Mutations in a minibinder designed against a thiamine-binding protein domain

The target is a thiamine-binding protein domain-containing protein from Acidaminobacter, or possibly one domain of it.

Target sequence: MSSMGKAAGLVGAQVIFTPVQTSDVEAAVESALKVIHEFPLSIETNAMATLIRGDLETILDMVSALYKAMDSQGVFTLDIRLSNTCGI

Starting binder sequence: SFEQRFIILSQVFHTLASDADEEDLKLFLILRKRFASATSEEEKEEVLDIFRELVRKLQKRALERLNQ

Predicted complex (target, then binder):
Amino acid sequence: MSSMGKAAGLVGAQVIFTPVQTSDVEAAVESALKVIHEFPLSIETNAMATLIRGDLETILDMVSALYKAMDSQGVFTLDIRLSNTCGI
Amino acid sequence: SFEQRFIILSQVFHTLASDADEEDLKLFLILRKRFASATSEEEKEEVLDIFRELVRKLQKRALERLNQ
């Protein structure tokens, strides 16, 4: 059951991956983006964040895969903000 | 591309901005202007090299704060 005026099942996410101990910041972020892009999500990266739209379960699978992939490569923080306001 | 690399470094800079002092913020603004005005790949690469050093400085501060 979907609400009127809102796209049912469409979730917005703001993802910020911040490497804090690496000799190559760009390579670390590019590796993170490569993982994100393997998922069937709408993805836009700008100077403030990576903006994602898609299925909730797919976003959560992506977050899990991202954390695991980057955990072996260095020290980082990962910020995720989920919203149900996209599609309006 | 040079633009994608500048975007990546900018995103990291903004997330670490609380570790930036006034001089760091001024340098970022100069780098942004220089990158936007650059007419050659050599100028863009020079700007990126300076930006990488700025980001590494902030990463060190962030790591120290996160470990304390």

Every structure and binding outcome described here comes from computational prediction, not from measurement.

The first candidate mutates T to G at position 15, in the binder's first helix, where threonine packs against target I16 and T18 and hydrogen-bonds to the latter. The mutation is predicted to be highly beneficial and is carried forward. Glycine only grazes those residues, while binder V12 gains contact with target P19 and binder L63 with target V20; some packing on target V25, E26 and A47 is lost. Removing the side chain may let the helix settle more favorably against the target strand, outweighing the lost hydrogen bond.

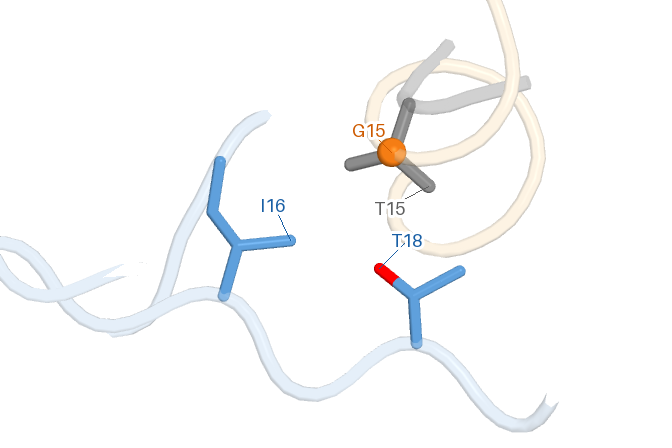
T to G at binder position 15, with the old side chain in gray, the new residue in orange and target I16 and T18 in blue. Throughout, dashed lines are the polar contacts of just the one model drawn; some don't hold up in repeat predictions, and the text doesn't count them.

The next candidate alters the third helix: R to K at position 52, A to R at position 62 and L to I at position 66. Binder R52 forms a salt bridge with target E26, and A62 and L66 rest on target V20. The combination is expected to reduce affinity. R62 keeps its position's contact, but K52 and I66 scarcely reach their partners, and either loss could be responsible.

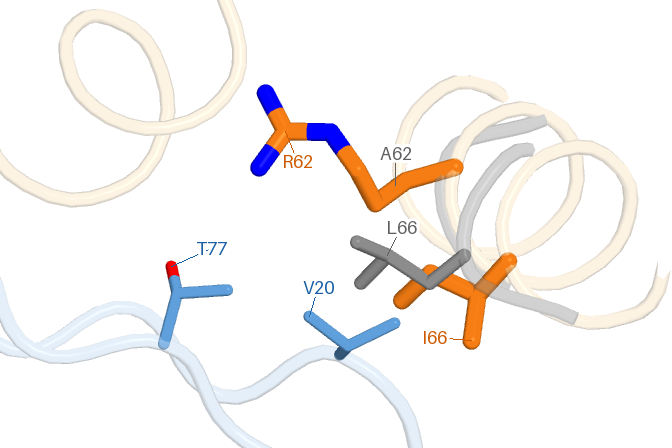
A to R at position 62 and L to I at position 66, with target V20 and T77.

Another candidate combines I to V at position 8, L to M at position 63 and L to R at position 66. In the first helix, I8 lies against target E26, V29 and E30; in the third, L63 touches target V20 and Q21, and L66 touches V20. This set is far inferior by the score. Although M63 additionally reaches target V75, V8 loses target E30 and R66 finds no stable partner. Reduced nonpolar packing is a plausible cause.

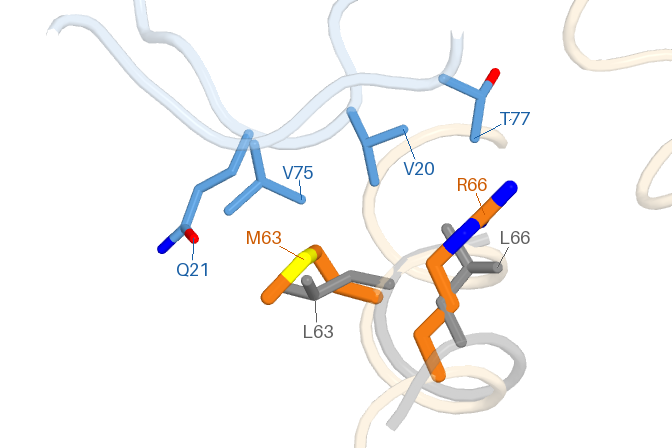
L to M at position 63 and L to R at position 66, with target V20, Q21, V75 and T77.

Mutating R to H at position 52 replaces the arginine that pairs with target E26. The change is predicted to be neutral and is not retained. Histidine hydrogen-bonds to E26 and packs against it, which may compensate for the salt bridge and for nearby packing lost by binder L9 and V55.

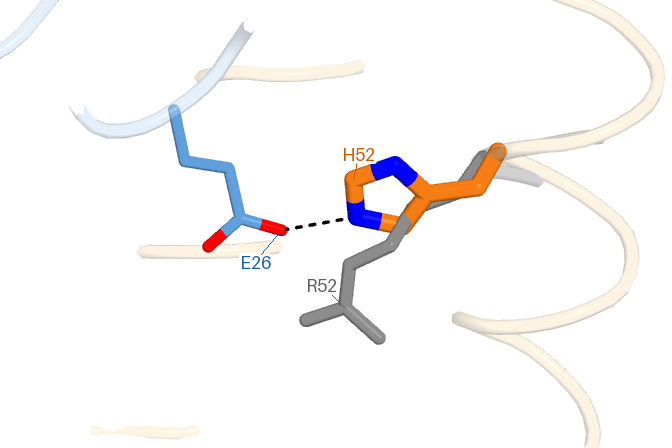
R to H at position 52, beside target E26.

Binder Q59, in the third helix, hydrogen-bonds to the backbone of target P19 and leans on target V20. Changing Q to L at position 59 is predicted to diminish binding sharply. Leucine still touches V20, but its side chain cannot form hydrogen bonds, and binder V12 and L63 lose target P19 and V20, respectively. The glutamine amide probably helps hold this region in register.

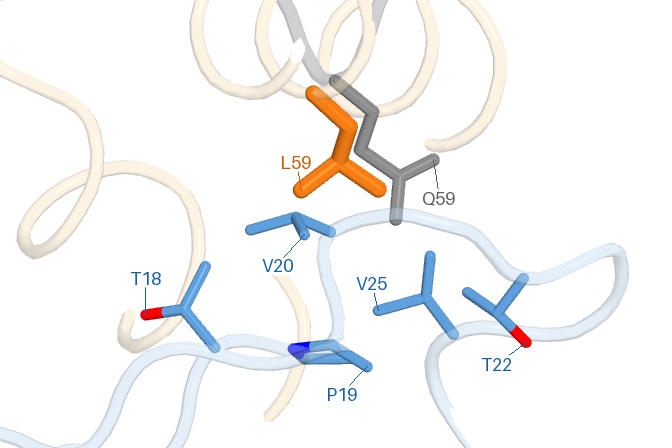
Q to L at position 59, among target T18, P19, V20, T22 and V25.

With Q to Y at position 59, an aromatic ring replaces the same glutamine beside target P19 and V20. This is predicted to be strongly deleterious. No reliable bound arrangement emerges, so new contacts cannot be assigned, though the ring may be too bulky for the site.

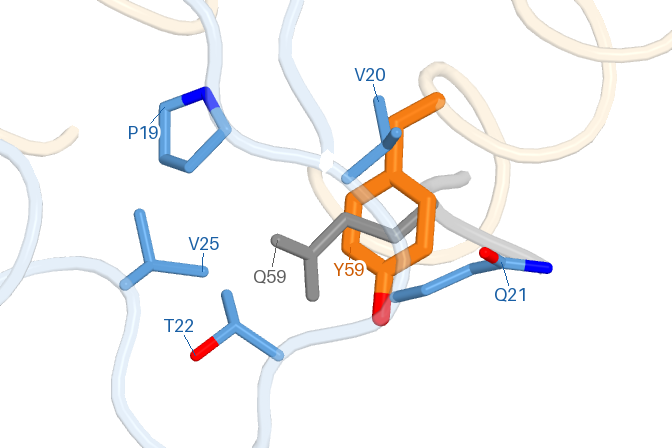
Q to Y at position 59, with target P19, V20, Q21, T22 and V25.

In the first helix, the next mutation is Q to V at position 11. Glutamine hydrogen-bonds to the backbone of target N46 and A49, packs against target M48 and A49, and shares a main-chain hydrogen bond with target A47. The candidate is inferior by the score to the best design so far. Valine preserves the main-chain bond and the packing, so the missing side-chain hydrogen bonds are the likely cost.

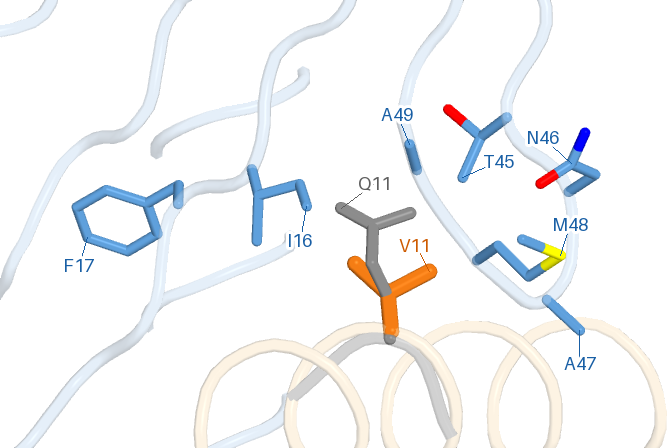
Q to V at position 11, with target I16, F17 and T45 through A49.

Mutating E to A at position 42 affects a third-helix residue with no persistent target contact. It is predicted to be harmless but brings no gain, and is not kept. Alanine likewise stays clear of the target, which presumably explains the indifference.

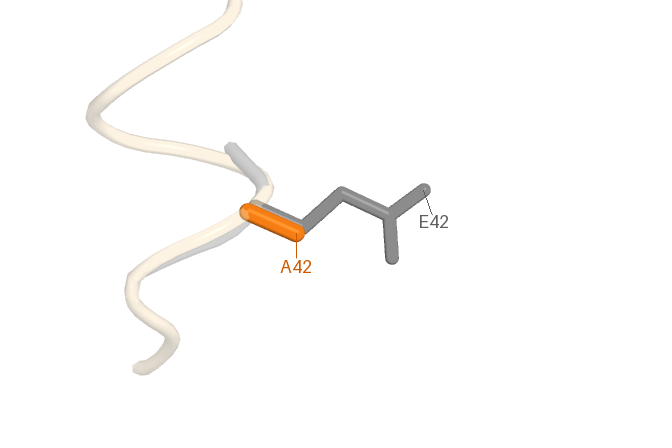
E to A at position 42, with no target residue near enough to draw.

The next candidate changes Q to K at position 59, exchanging the amide that bonds to target P19 for a charged amine. A large reduction in affinity is expected. Lysine packs against target V20 and V25 and bonds to the backbone of target T22, but the P19 bond is gone. Together with the leucine result, this suggests that other contacts do not readily replace that bond.

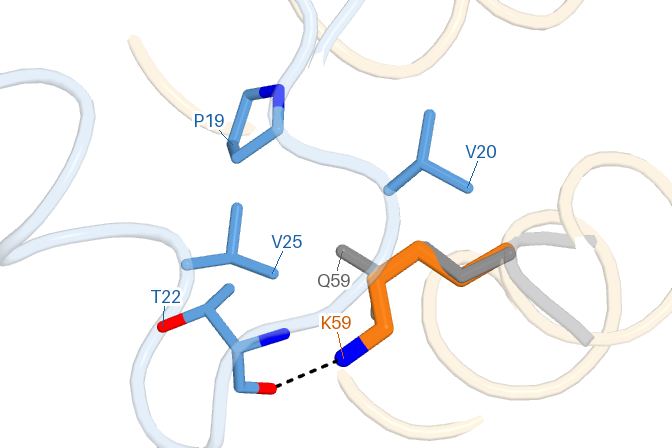
Q to K at position 59, with target P19, V20, T22 and V25.

Three mutations then come together: R to N at position 5, L to V at position 9 and L to R at position 63. Binder R5 and L9, in the first helix, both touch target E26, while L63 lies on target V20 and Q21. The set is predicted to boost binding, and all three join G15 in the best design so far. Each new residue keeps those contacts, R63 adds a hydrogen bond to the V20 backbone, and binder Q59 gains one to the backbone of target T22, although binder V55 and L66 lose packing. Better anchoring of this target loop may explain the gain, but no single mutation can be credited.

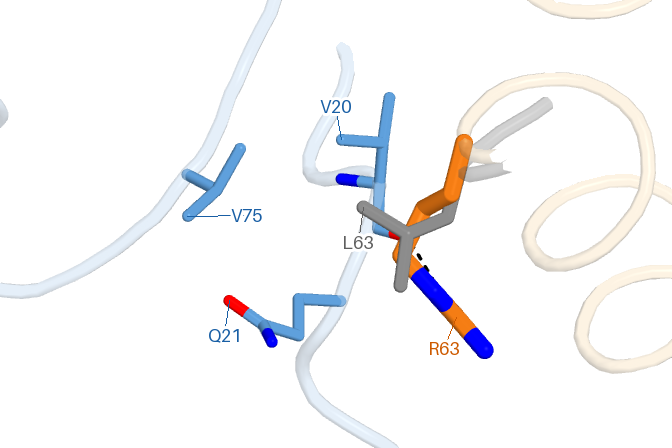
L to R at position 63, with target V20, Q21 and V75.

On this new background, V to T at position 9 puts a hydroxyl on the side chain resting against target E26. The mutation is predicted to be harmful. Threonine trades that packing for a hydrogen bond to E26, which may not repay the cost of stripping water from both polar groups.

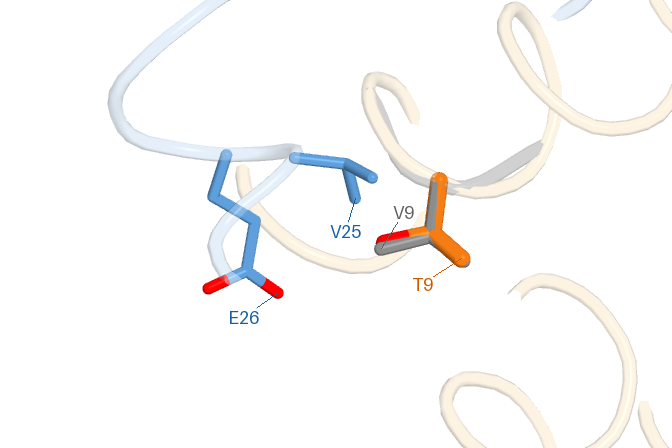
V to T at position 9, with target V25 and E26.

Changing V to A at position 9 instead shortens the side chain that meets target E26. Affinity is expected to fall. Alanine makes no lasting target contact and is probably too small to span the gap.

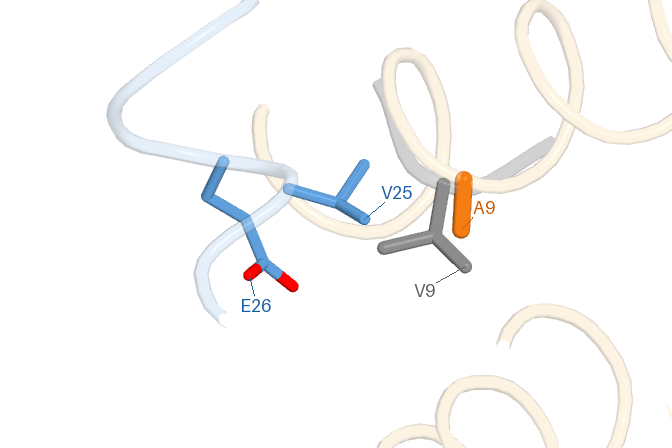
V to A at position 9, with target V25 and E26.

The following candidate carries I to Y at position 8, L to I at position 16 and R to T at position 52. Binder I8 covers target E26, V29 and E30, L16 in the first helix touches target T18, and R52 pairs with E26. Together the mutations are predicted to be very harmful. Y8 extends to target L33 and binder I16 keeps the T18 contact, but T52 hardly reaches E26. The lost salt bridge or the bulk of tyrosine could be to blame.

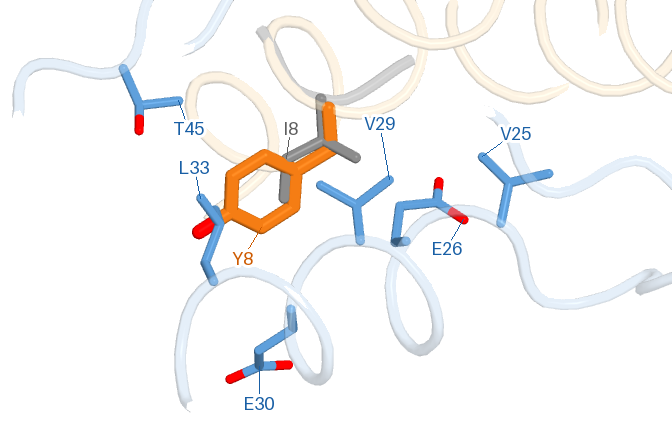
I to Y at position 8, with target V25, E26, V29, E30, L33 and T45.

Next come N to R at position 5, Q to F at position 11 and G to Y at position 15. Binder N5 touches target E26, Q11 bonds to the target backbone at N46, A47 and A49, and G15 skims target I16 and T18. The candidate is greatly inferior by the score, and the complex cannot be modelled with confidence. Arginine at position 5 was tolerated earlier, so suspicion falls on the rings: phenylalanine lacks the amide, and tyrosine may crowd the target strand.

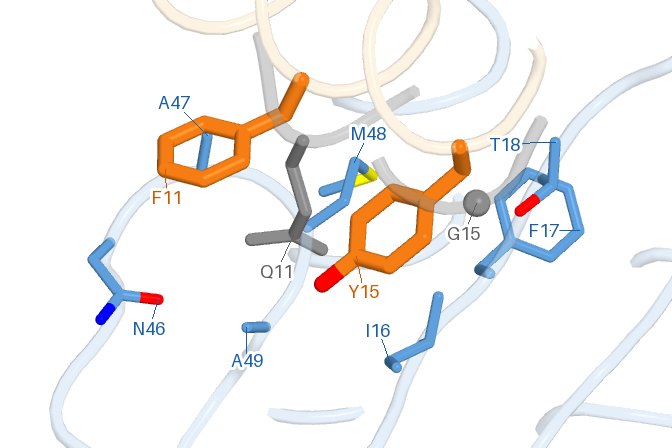
Q to F at position 11 and G to Y at position 15, with target I16 through T18 and N46 through A49.

Another combination is I to L at position 8, V to A at position 12 and V to T at position 55. Binder I8 contacts target E26, V29 and E30, V12 sits against target P19 and V25, and V55, in the third helix, only brushes V25. The set is predicted to diminish binding greatly. L8 keeps the same partners and T55 now packs against V25, but A12 loses it, while binder I7 and Q11 lose packing on target N46 and M48, respectively. The first helix may be seated less well, though the individual effects are unresolved.

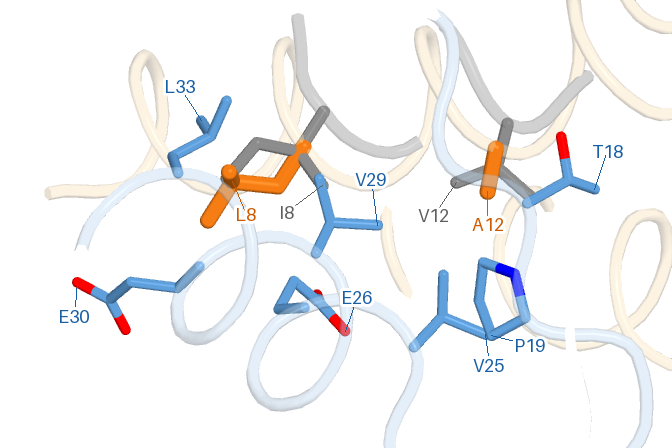
I to L at position 8 and V to A at position 12, with target T18, P19, V25, E26, V29, E30 and L33.

A further candidate has Q to I at position 11, R to Y at position 52 and R to K at position 63. The outgoing side chains bond, respectively, to the backbone of target N46 and A49, the carboxylate of target E26 and the backbone of target V20. The predicted effect is strongly deleterious. All those polar interactions disappear, which probably accounts for the result. I11 keeps the main-chain bond to target A47 and packs there and on N46, Y52 lies against target V25, and K63 makes only marginal contact.

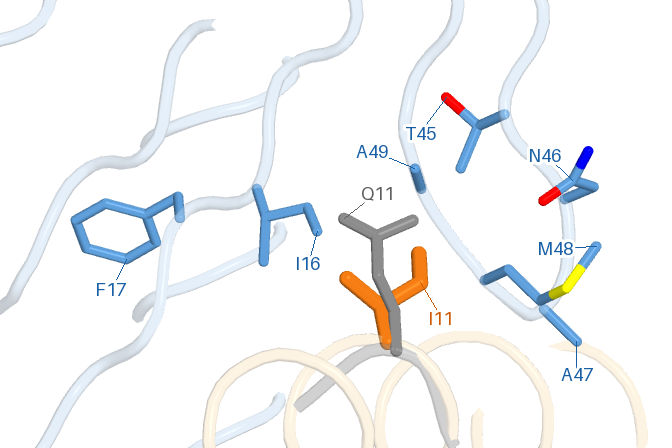
Q to I at position 11, with target I16, F17 and T45 through A49.

Mutating V to H at position 9 places an imidazole ring where valine meets target E26. This candidate is inferior by the score. Histidine touches both target V25 and E26, and binder N5 gains a hydrogen bond to E26, so the contacts do not explain the decline.

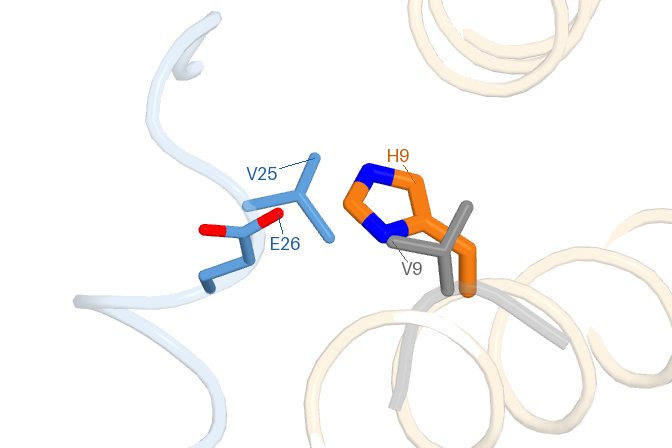
V to H at position 9, with target V25 and E26.

The best design overall carries R to N at position 5, L to V at position 9, T to G at position 15 and L to R at position 63. It is far superior to the starting design by the score, and its interface is predicted with confidence.

Final binder sequence: SFEQNFIIVSQVFHGLASDADEEDLKLFLILRKRFASATSEEEKEEVLDIFRELVRKLQKRARERLNQ

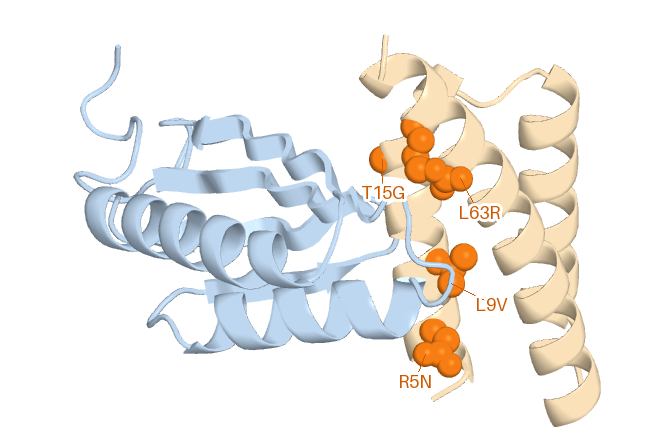
The final complex, with the target in pale blue, the binder in pale orange and side chains that differ from the start as orange spheres.

The predictions favor a binder that hydrogen-bonds to the target's exposed backbone: glutamine at position 11 for target N46 and A49, and glutamine at 59 for target P19 and T22. Arginine at 63 does the same for target V20, although its benefit appears only in combination. Along the first helix they favor glycine at 15, facing target I16 and T18, and valine over threonine, alanine or histidine at 9. Isoleucine at 8 and valine at 12 supply nonpolar packing against the target helix, though the evidence for keeping them comes from combined mutations. Position 52 accepts arginine or histidine as a polar partner for target E26. The predictions disfavor replacing either glutamine and, less certainly, adding aromatic bulk to the first helix's binding face, and extra contacts alone do not ensure better predicted binding.